The starting design was a three-helix minibinder of 81 residues, lying against a helical face of a hemerythrin-like metal-binding protein from Pseudomonadota. All structures and binding outcomes here were computed, not measured.

Target sequence: MLIHWGQRFETGITEIDREHRHLVDLTNSLSASLEKPEPHILQSVFMQLAGYICHHLVSEETLAAHHRVDAALQQRLQQEHQAFVAEIGRLQKKMESDPVHTAQALQACLTDFINHHVLVTDFELAAALPKEHPQRHHEASEAEHRVRTLHGVGGKS

Starting design: DEEKAEEEEEFEEEMKEVFELIEEIIKESDDDDDGRMDKIIKKLEKMLKVLKSRPQSPKAVGLADFLESLLKSLKKRRKKK

Backbone model:
């Protein structure tokens, strides 16, 4: 049930990868708590999902629109985000009355989103976006000097 | 549309702050902290107000519904203690 973070999750877009790592960590935390799903643990998970949904999903749609990513991909991104938000909201409404079922259904929902959206649709999005500049992605001070020198020699490989 | 672009950027920054604040609470403790919970509630209320003032796409409606339900749950639990 635990999701192992590894290179298969790395789109190469630093902010997206960081946010996906947070979702994986959140999902694993929920999985570890399914045995005794206390309301405050579920409340914490839904709070984290509120932040994730509001920031990450909006950021992806904004990036796709800004870079004029294929319209069919933008539409699929939006549809998958809408379905995810609707299911999270439905489960949150049942948290107080049925915390055991809610925890199990939420864990399944998050796992499905990771496997079918994060690892599929978001990778298609990342492939359609401009690649990050290595110079800007590195720690700024030392790597910038060294990268410039190596780039000038270009023929080493 | 410069005002709308500026409002979008502010919304995204507020969402990022809520995401980070919630992460800090989880990392530091599983204990309820009324002060930090009040901050989260206030930010979620602000987000909901901004969201309702924007065009109402199906995603925006769904997100507003989720945030309203979450806020009710958070406030109800706080009132118990």
């Amino acid at each position: 049930m635990l999701i192992h973070w590894g290179q298969r999750f790395e789109t190469g877009i630093t902010e997206i990868d960081r946010e996906h790592r947070h979702l994986v960590d959140l999902t694993n935390s929920l999985s570890a708590s399914l045995e005794k799903p206390e309301p405050h643990i579920l409340q914490s998970v839904f709070m984290q999902l509120a932040g994730y949904i509001c920031h990450h999903l909006v950021s992806e749609e904004t990036l796709a629109a800004h870079h004029r990513v294929d319209a069919a991909l933008q539409q699929r991104l939006q549809q998958e985000h809408q379905a995810f938000v609707a299911e999270i909201g439905r489960l949150q409404k049942k948290m107080e009355s049925d915390p055991v079922h809610t925890a199990q259904a939420l864990q399944a929902c998050l796992t499905d989103f990771i496997n079918h959206h994060v690892l599929v649709t978001d990778f298609e999005l990342a492939a359609a976006l401009p690649k990050e500049h290595p110079q800007r992605h590195h720690e700024a001070s030392e790597a910038e000097h060294r990268v410039r020198t190596l780039h000038g020699v270009g023929g080493k490989s | 549309d410069e005002e709308k672009a500026e409002e979008e950027e502010e919304f995204e920054e507020e969402m990022k702050e809520v995401f980070e604040l919630i992460e800090e609470i989880i990392k530091e403790s599983d204990d309820d902290d009324d002060g930090r919970m009040d901050k989260i509630i206030k930010k979620l209320e602000k987000m909901l107000k901004v969201l309702k003032s924007r065009p109402q796409s199906p995603k925006a409606v769904g997100l507003a519904d989720f945030l309203e339900s979450l806020l009710k749950s958070l406030k109800k639990r706080r009132k118990k203690k």

The binder's first helix ran past the target's Val58, His55 and Tyr52, and its second covered the target's Met47. On its third, Lys59 formed a salt bridge with the target's Glu61, while Phe66 settled among the target's Phe46, Ala50, Ile53, Ile88, Gly89 and Gln92.

## Design 1

Versus the starting design, M15E, F19S and L63V were predicted to bind about equally well. The binder's small Ser19 gave up the target's His22, Gly51 and Tyr52 for His55. Perhaps in compensation, its Glu15 added the target's His55 and Val58, while its Val63 moved from Cys54 to Ile53 and Val85.

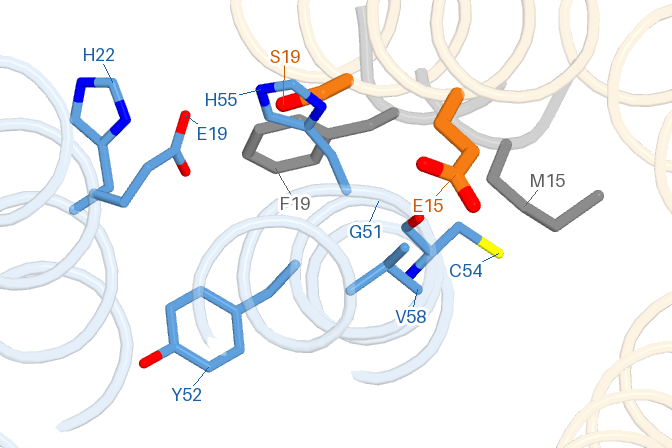
F19S and M15E near the target's Tyr52, Cys54 and His55, with old side chains gray, new ones orange and target residues blue. In every panel, a dashed line is a polar contact in that particular model; some don't hold up in repeat predictions, and the text doesn't count them.

## Design 2

The predicted outcome of K59L was an improvement. The binder's Leu59 surrendered the salt bridge but packed against the target's Leu57, Val58, Glu61 and His81. Burying nonpolar surface was probably worth more than an ion pair competing with water. The substitution was carried forward.

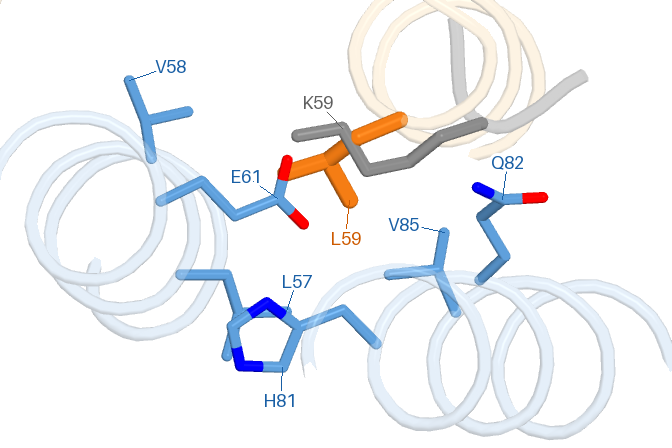
K59L beside the target's Leu57, Val58, Glu61 and His81.

## Design 3

L59E, L67I and L74K, compared with the best design so far, were predicted to reduce affinity sharply. The binder's Glu59 lost the leucine's packing and brought negative charge near the target's Glu61, a likely repulsion. Its Ile67 only grazed the target's Cys54, and its Lys74 lost the target's Met47.

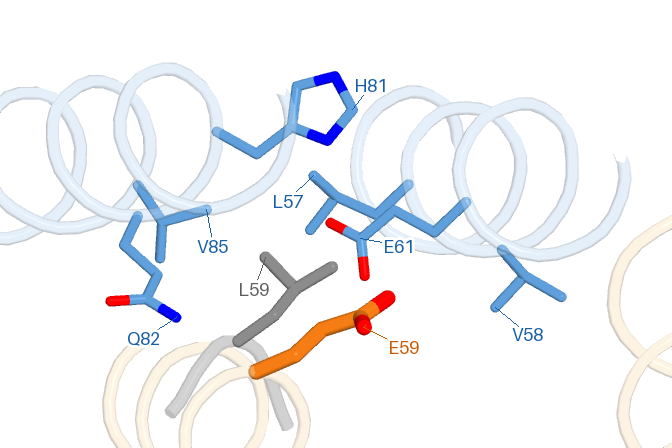
L59E near the target's Leu57, Val58 and Glu61.

## Design 4

With I22L, L59F and K81Q, the modelled grip on the target was about equally tight. The binder's Phe59, still nonpolar, kept the target's Leu57, Val58 and His81 and traded Glu61 for Ile53 and Val85. Binder position 22 loosened against the target's Met47, and position 81 stayed clear of the interface.

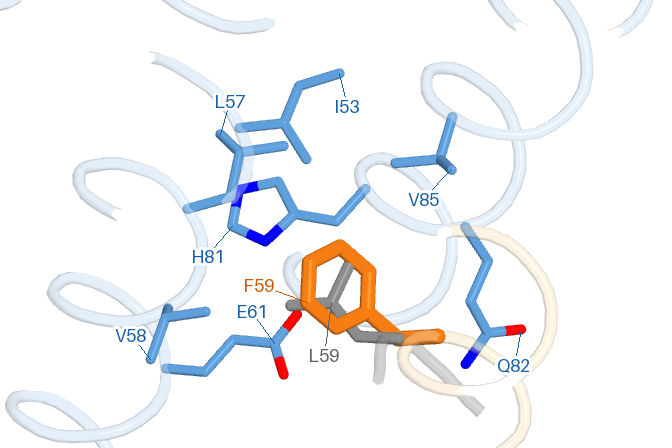
L59F among the target's Ile53, Leu57, Val58 and Val85.

## Design 5

Introducing E8M, E12R and G62K gave tighter predicted binding. Long side chains engaged where the old residues had made little or no contact: the binder's Met8 reached the target's Thr62 and Ala65, its Arg12 met Ser59 and Thr62, and its Lys62 met Gln82. The broader interface plausibly helped, and all three were kept.

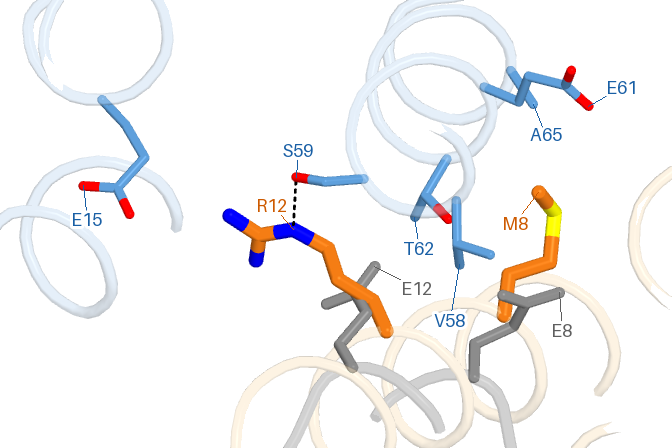
E12R and E8M near the target's Ser59, Thr62 and Ala65, with the old binder laid onto the new pose.

## Design 6

For M15E, L44I and K62R, the prediction was a loss of affinity. The binder's Glu15 hydrogen-bonded to the target's His55 but abandoned Cys54 and Val58, and its Ile44 made no lasting contact. Its Arg62 gained packing, while its Met8 and Arg12 lost some. M15E had been tolerated in Design 1, so context may have mattered.

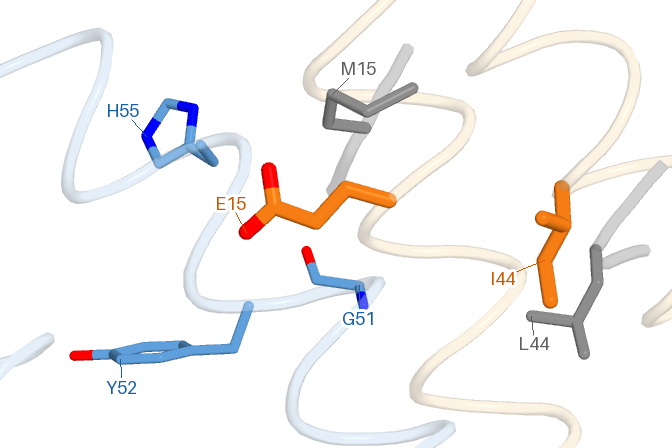
M15E and L44I with the target's Gly51, Tyr52 and His55, the old binder overlaid on the new pose.

## Design 7

Versus the best design so far, K62L, F66Q and L70F were predicted to bind far worse. Of the phenylalanine's target partners, the binder's Gln66 retained only Gly89, suggesting that a polar amide filled this largely nonpolar pocket poorly. The binder's Phe70 shifted to the target's Gln43 and Met47, and its Leu62 added Val85 and Ala86.

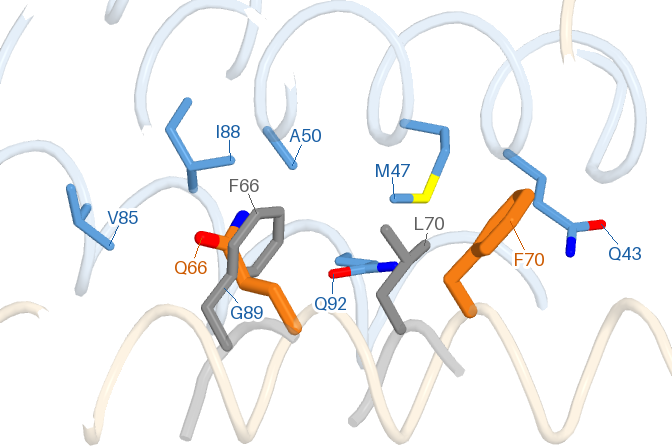
F66Q and L70F with the target's Met47, Ile88, Gly89 and Gln92.

## Design 8

The computed outcome of E23R, L59M and L74F was weaker engagement. The binder's Arg23 met the target's His22, its Met59 traded Glu61 for His81, Gln82 and Val85, and its Phe74 kept the leucine's partners. None of this obviously explained the loss, although the binder's Met8 and Arg12 both slipped off the target's Thr62.

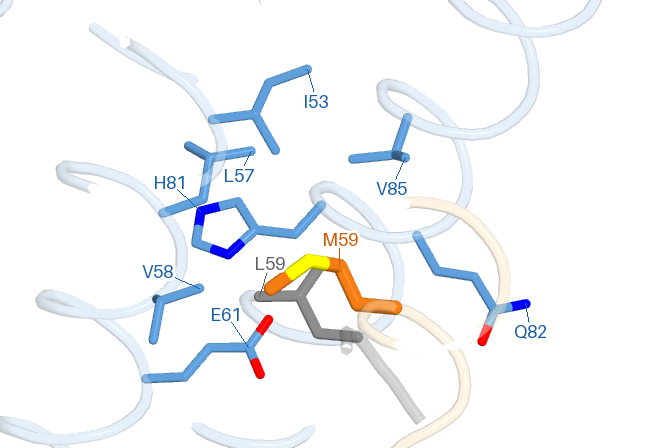
L59M beside the target's Leu57, Val58, His81 and Val85.

## Design 9

L59I, K62R and L70F were predicted to roughly preserve affinity. The binder's Ile59 kept the leucine's contacts, its Arg62 formed a salt bridge with the target's Glu61, and its Phe70 added the target's Met47 and Ala50. That L70F was tolerated here cast more suspicion on F66Q in Design 7.

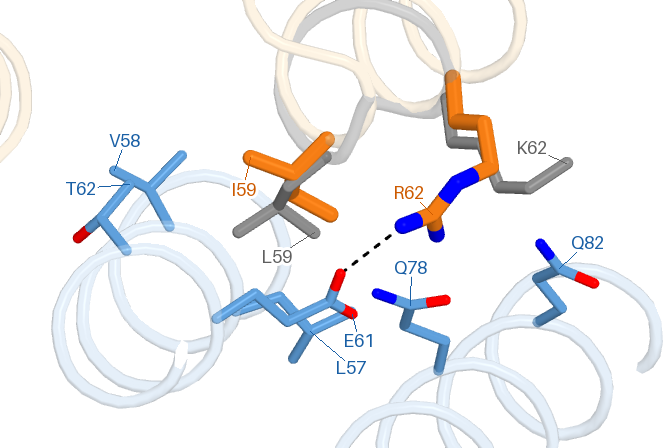
L59I and K62R near the target's Val58, Glu61 and Gln82, with the old binder superimposed on the new pose.

## Design 10

With R12K, D31L and D32T, the target was expected to be held about as tightly. The binder's Lys12, long and positive like arginine, still lay against the target's Ser59 and Thr62 and added a salt bridge to Glu15. Both loop substitutions lay outside the interface.

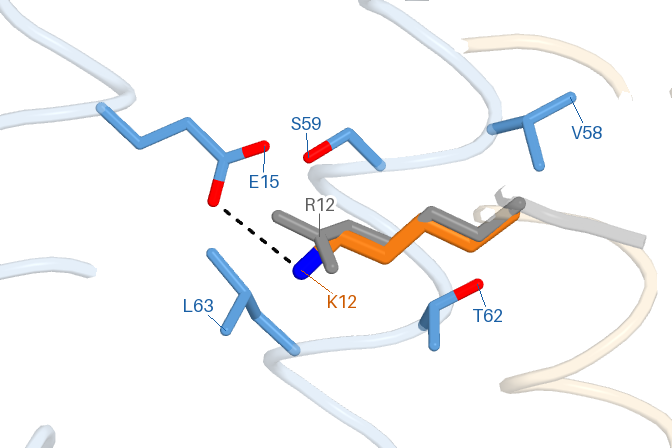
R12K beside the target's Glu15, Ser59 and Thr62.

## Design 11

Introducing L59R alone loosened predicted binding. The binder's Arg59 restored the salt bridge with the target's Glu61 but left Leu57 and Val58. As in Design 2, nonpolar packing appeared to count for more here than charge pairing.

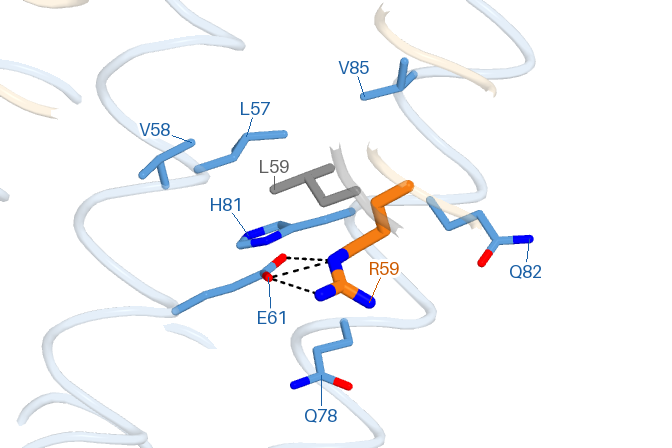
L59R near the target's Glu61, Gln78 and Gln82.

## Design 12

For A5V, E23Q and I26L, the prediction was a gain of affinity. The binder's larger Val5 reached the target's His66, and its Glu9 newly engaged Thr62 and His66. Its Gln23 and Leu26 made little or no contact, so the benefit may have come from seating the start of the first helix. All three were carried forward.

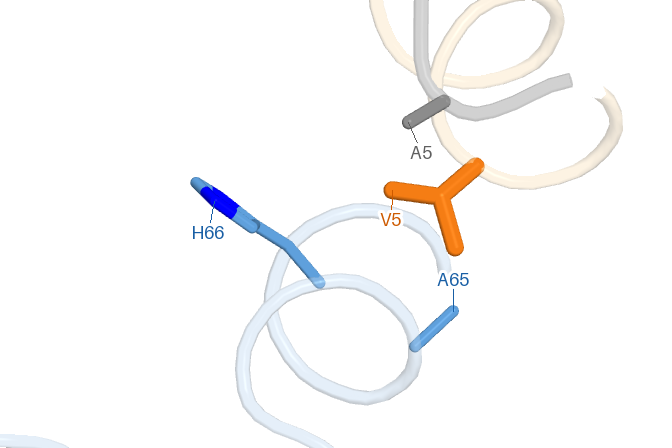
A5V beside the target's Ala65 and His66.

## Design 13

Versus the best design so far, E9L, F19Y and R77T were predicted to bind better. The binder's Tyr19 preserved the ring's packing, and its added hydroxyl suited a new hydrogen bond to the target's His22. Its Leu9 packed against the target's Thr62 and His66, while its Thr77 exchanged a salt bridge with Glu96 for hydrogen bonds to Gln43 and Glu96. The three were retained, their separate contributions unknown.

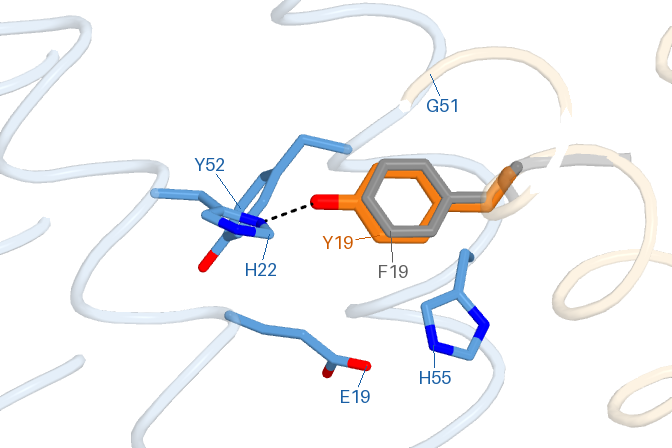
F19Y among the target's His22, Gly51, Tyr52 and His55.

## Design 14

The predicted outcome of I40V, Q56I and S69G was essentially no change. The binder's shorter Val40 still reached the target's Met47, and its Ile56 stayed off the target. Its Gly69 lost the hydrogen bond to the target's Gln92, perhaps offset by new packing elsewhere.

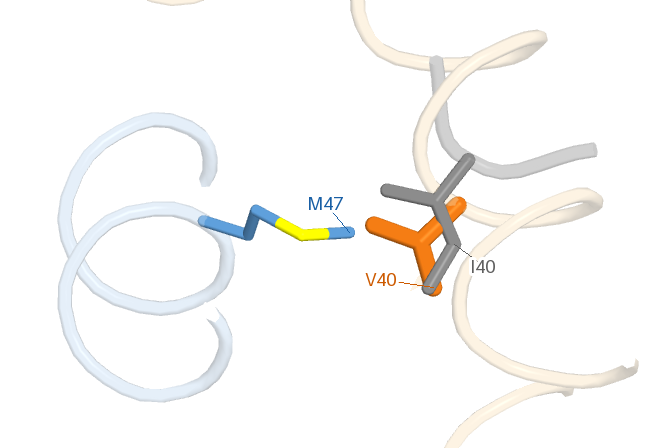
I40V against the target's Met47.

## Design 15

L63I, compared with the best design so far, was predicted to reduce affinity. The binder's Ile63 kept the target's Ile53, Cys54 and Val85, so local contacts did not explain the loss. Branching nearer the backbone may have shifted the fit, since the binder's distant Leu9 lost the target's His66.

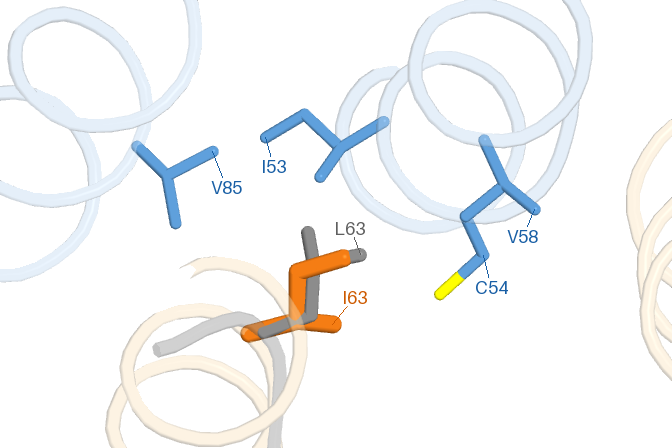
L63I among the target's Ile53, Cys54 and Val85.

## Design 16

With L63I, S69G and K80R, the modelled hold was far weaker. The binder's Ile63 behaved as before, its Gly69 lost the hydrogen bond to the target's Gln92, and its Arg80 made no lasting contact. S69G, tolerated in Design 14, may have cost more beside L63I, though K80R could not be excluded.

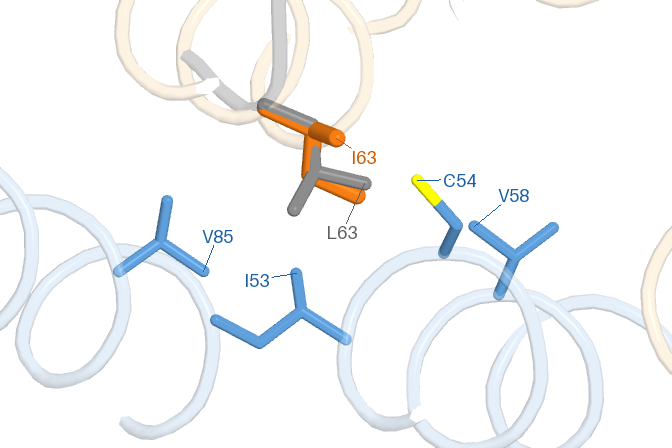
L63I with the target's Ile53, Cys54, Val58 and Val85.

## Design 17

Introducing E10A, I22L and A64I gave looser predicted binding. The binder's Ala10 and Ile64 stayed off the target, and its Leu22 only brushed the target's Met47 and Gly51. The contacts explained little, beyond the binder's Leu9 leaving the target's Thr62.

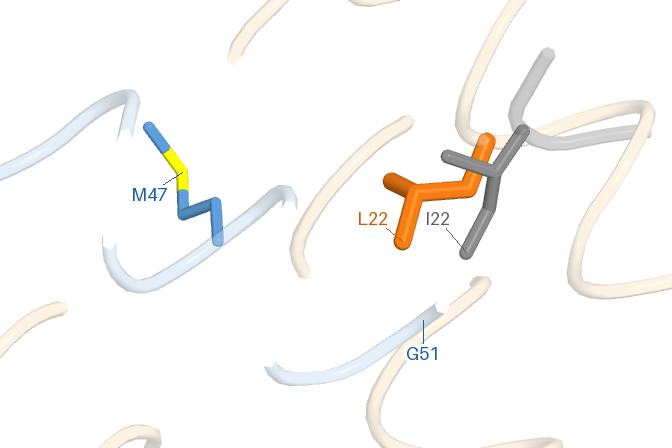
I22L near the target's Met47 and Gly51.

## Design 18

For M15I, L44R and F66H, the prediction was a large loss of affinity. The binder's smaller, more polar His66 lost the target's Phe46, Ala50 and Ile53, echoing Design 7. Its Arg44 left the target's Ala50 to hydrogen-bond with the Met47 backbone, and its Ile15 added the target's His55.

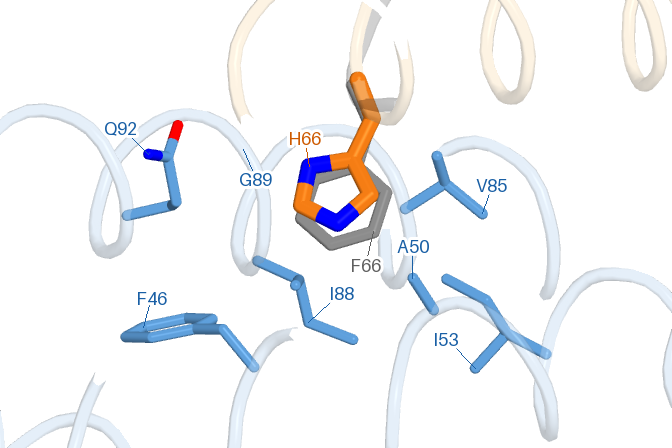
F66H with the target's Phe46, Ala50, Ile53 and Ile88.

## Design 19

Versus the best design so far, L26A, P58Y and L63Y were predicted to bind worse. Both new tyrosines hydrogen-bonded to the target's Glu61, but the binder's Tyr63 lost the target's Cys54 and Val85, perhaps fitting poorly where leucine had sat. The binder's Ala26 still touched the target's Gln48.

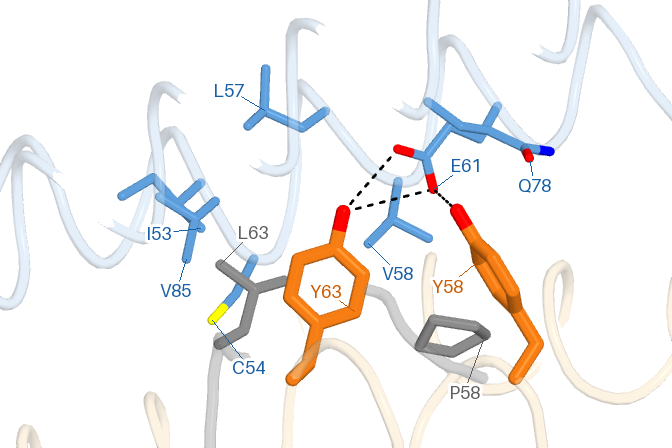
L63Y and P58Y near the target's Ile53, Val58, Glu61 and Gln78.

## What the predictions favored

The best overall was Design 13, carrying A5V, E8M, E9L, E12R, F19Y, E23Q, I26L, K59L, G62K and R77T. It was predicted to bind far better than the starting design, with a confidently modelled interface.

Final design: DEEKVEEMLEFREEMKEVYELIQEILKESDDDDDGRMDKIIKKLEKMLKVLKSRPQSPLAVKLADFLESLLKSLKKTRKKK

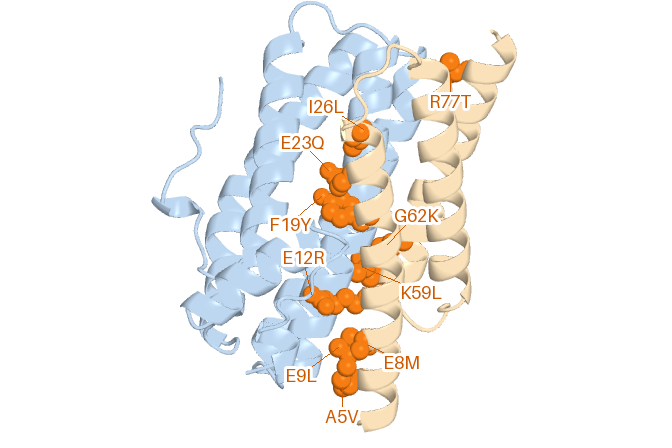
The final complex, with the target pale blue, the binder pale orange and side chains that differ from the start as orange spheres.

The predictions favored a nonpolar center on the binder's third helix: Leu59 against the target's Leu57 and Val58, Leu63 against Ile53, Cys54 and Val85, and Phe66 in the pocket beside Phe46 and Ile88. Single substitutions supported both leucines, whereas the case for phenylalanine rested on combined changes.

They also favored a well-seated first helix, with nonpolar binder residues 5, 8 and 9 covering the target's Thr62, Ala65 and His66, a long positive side chain at binder position 12, and Tyr19 beside the target's His22. At the far edge, the binder's small hydroxyl-bearing Ser73 and Thr77 suited the target's Glu96.

The changes to avoid, by these predictions, were charge at binder position 59, isoleucine or probably tyrosine at 63, and polar replacements at 66. Designs that gave up nonpolar packing at 59 or 63 to bond with the target's Glu61 were predicted to bind more weakly.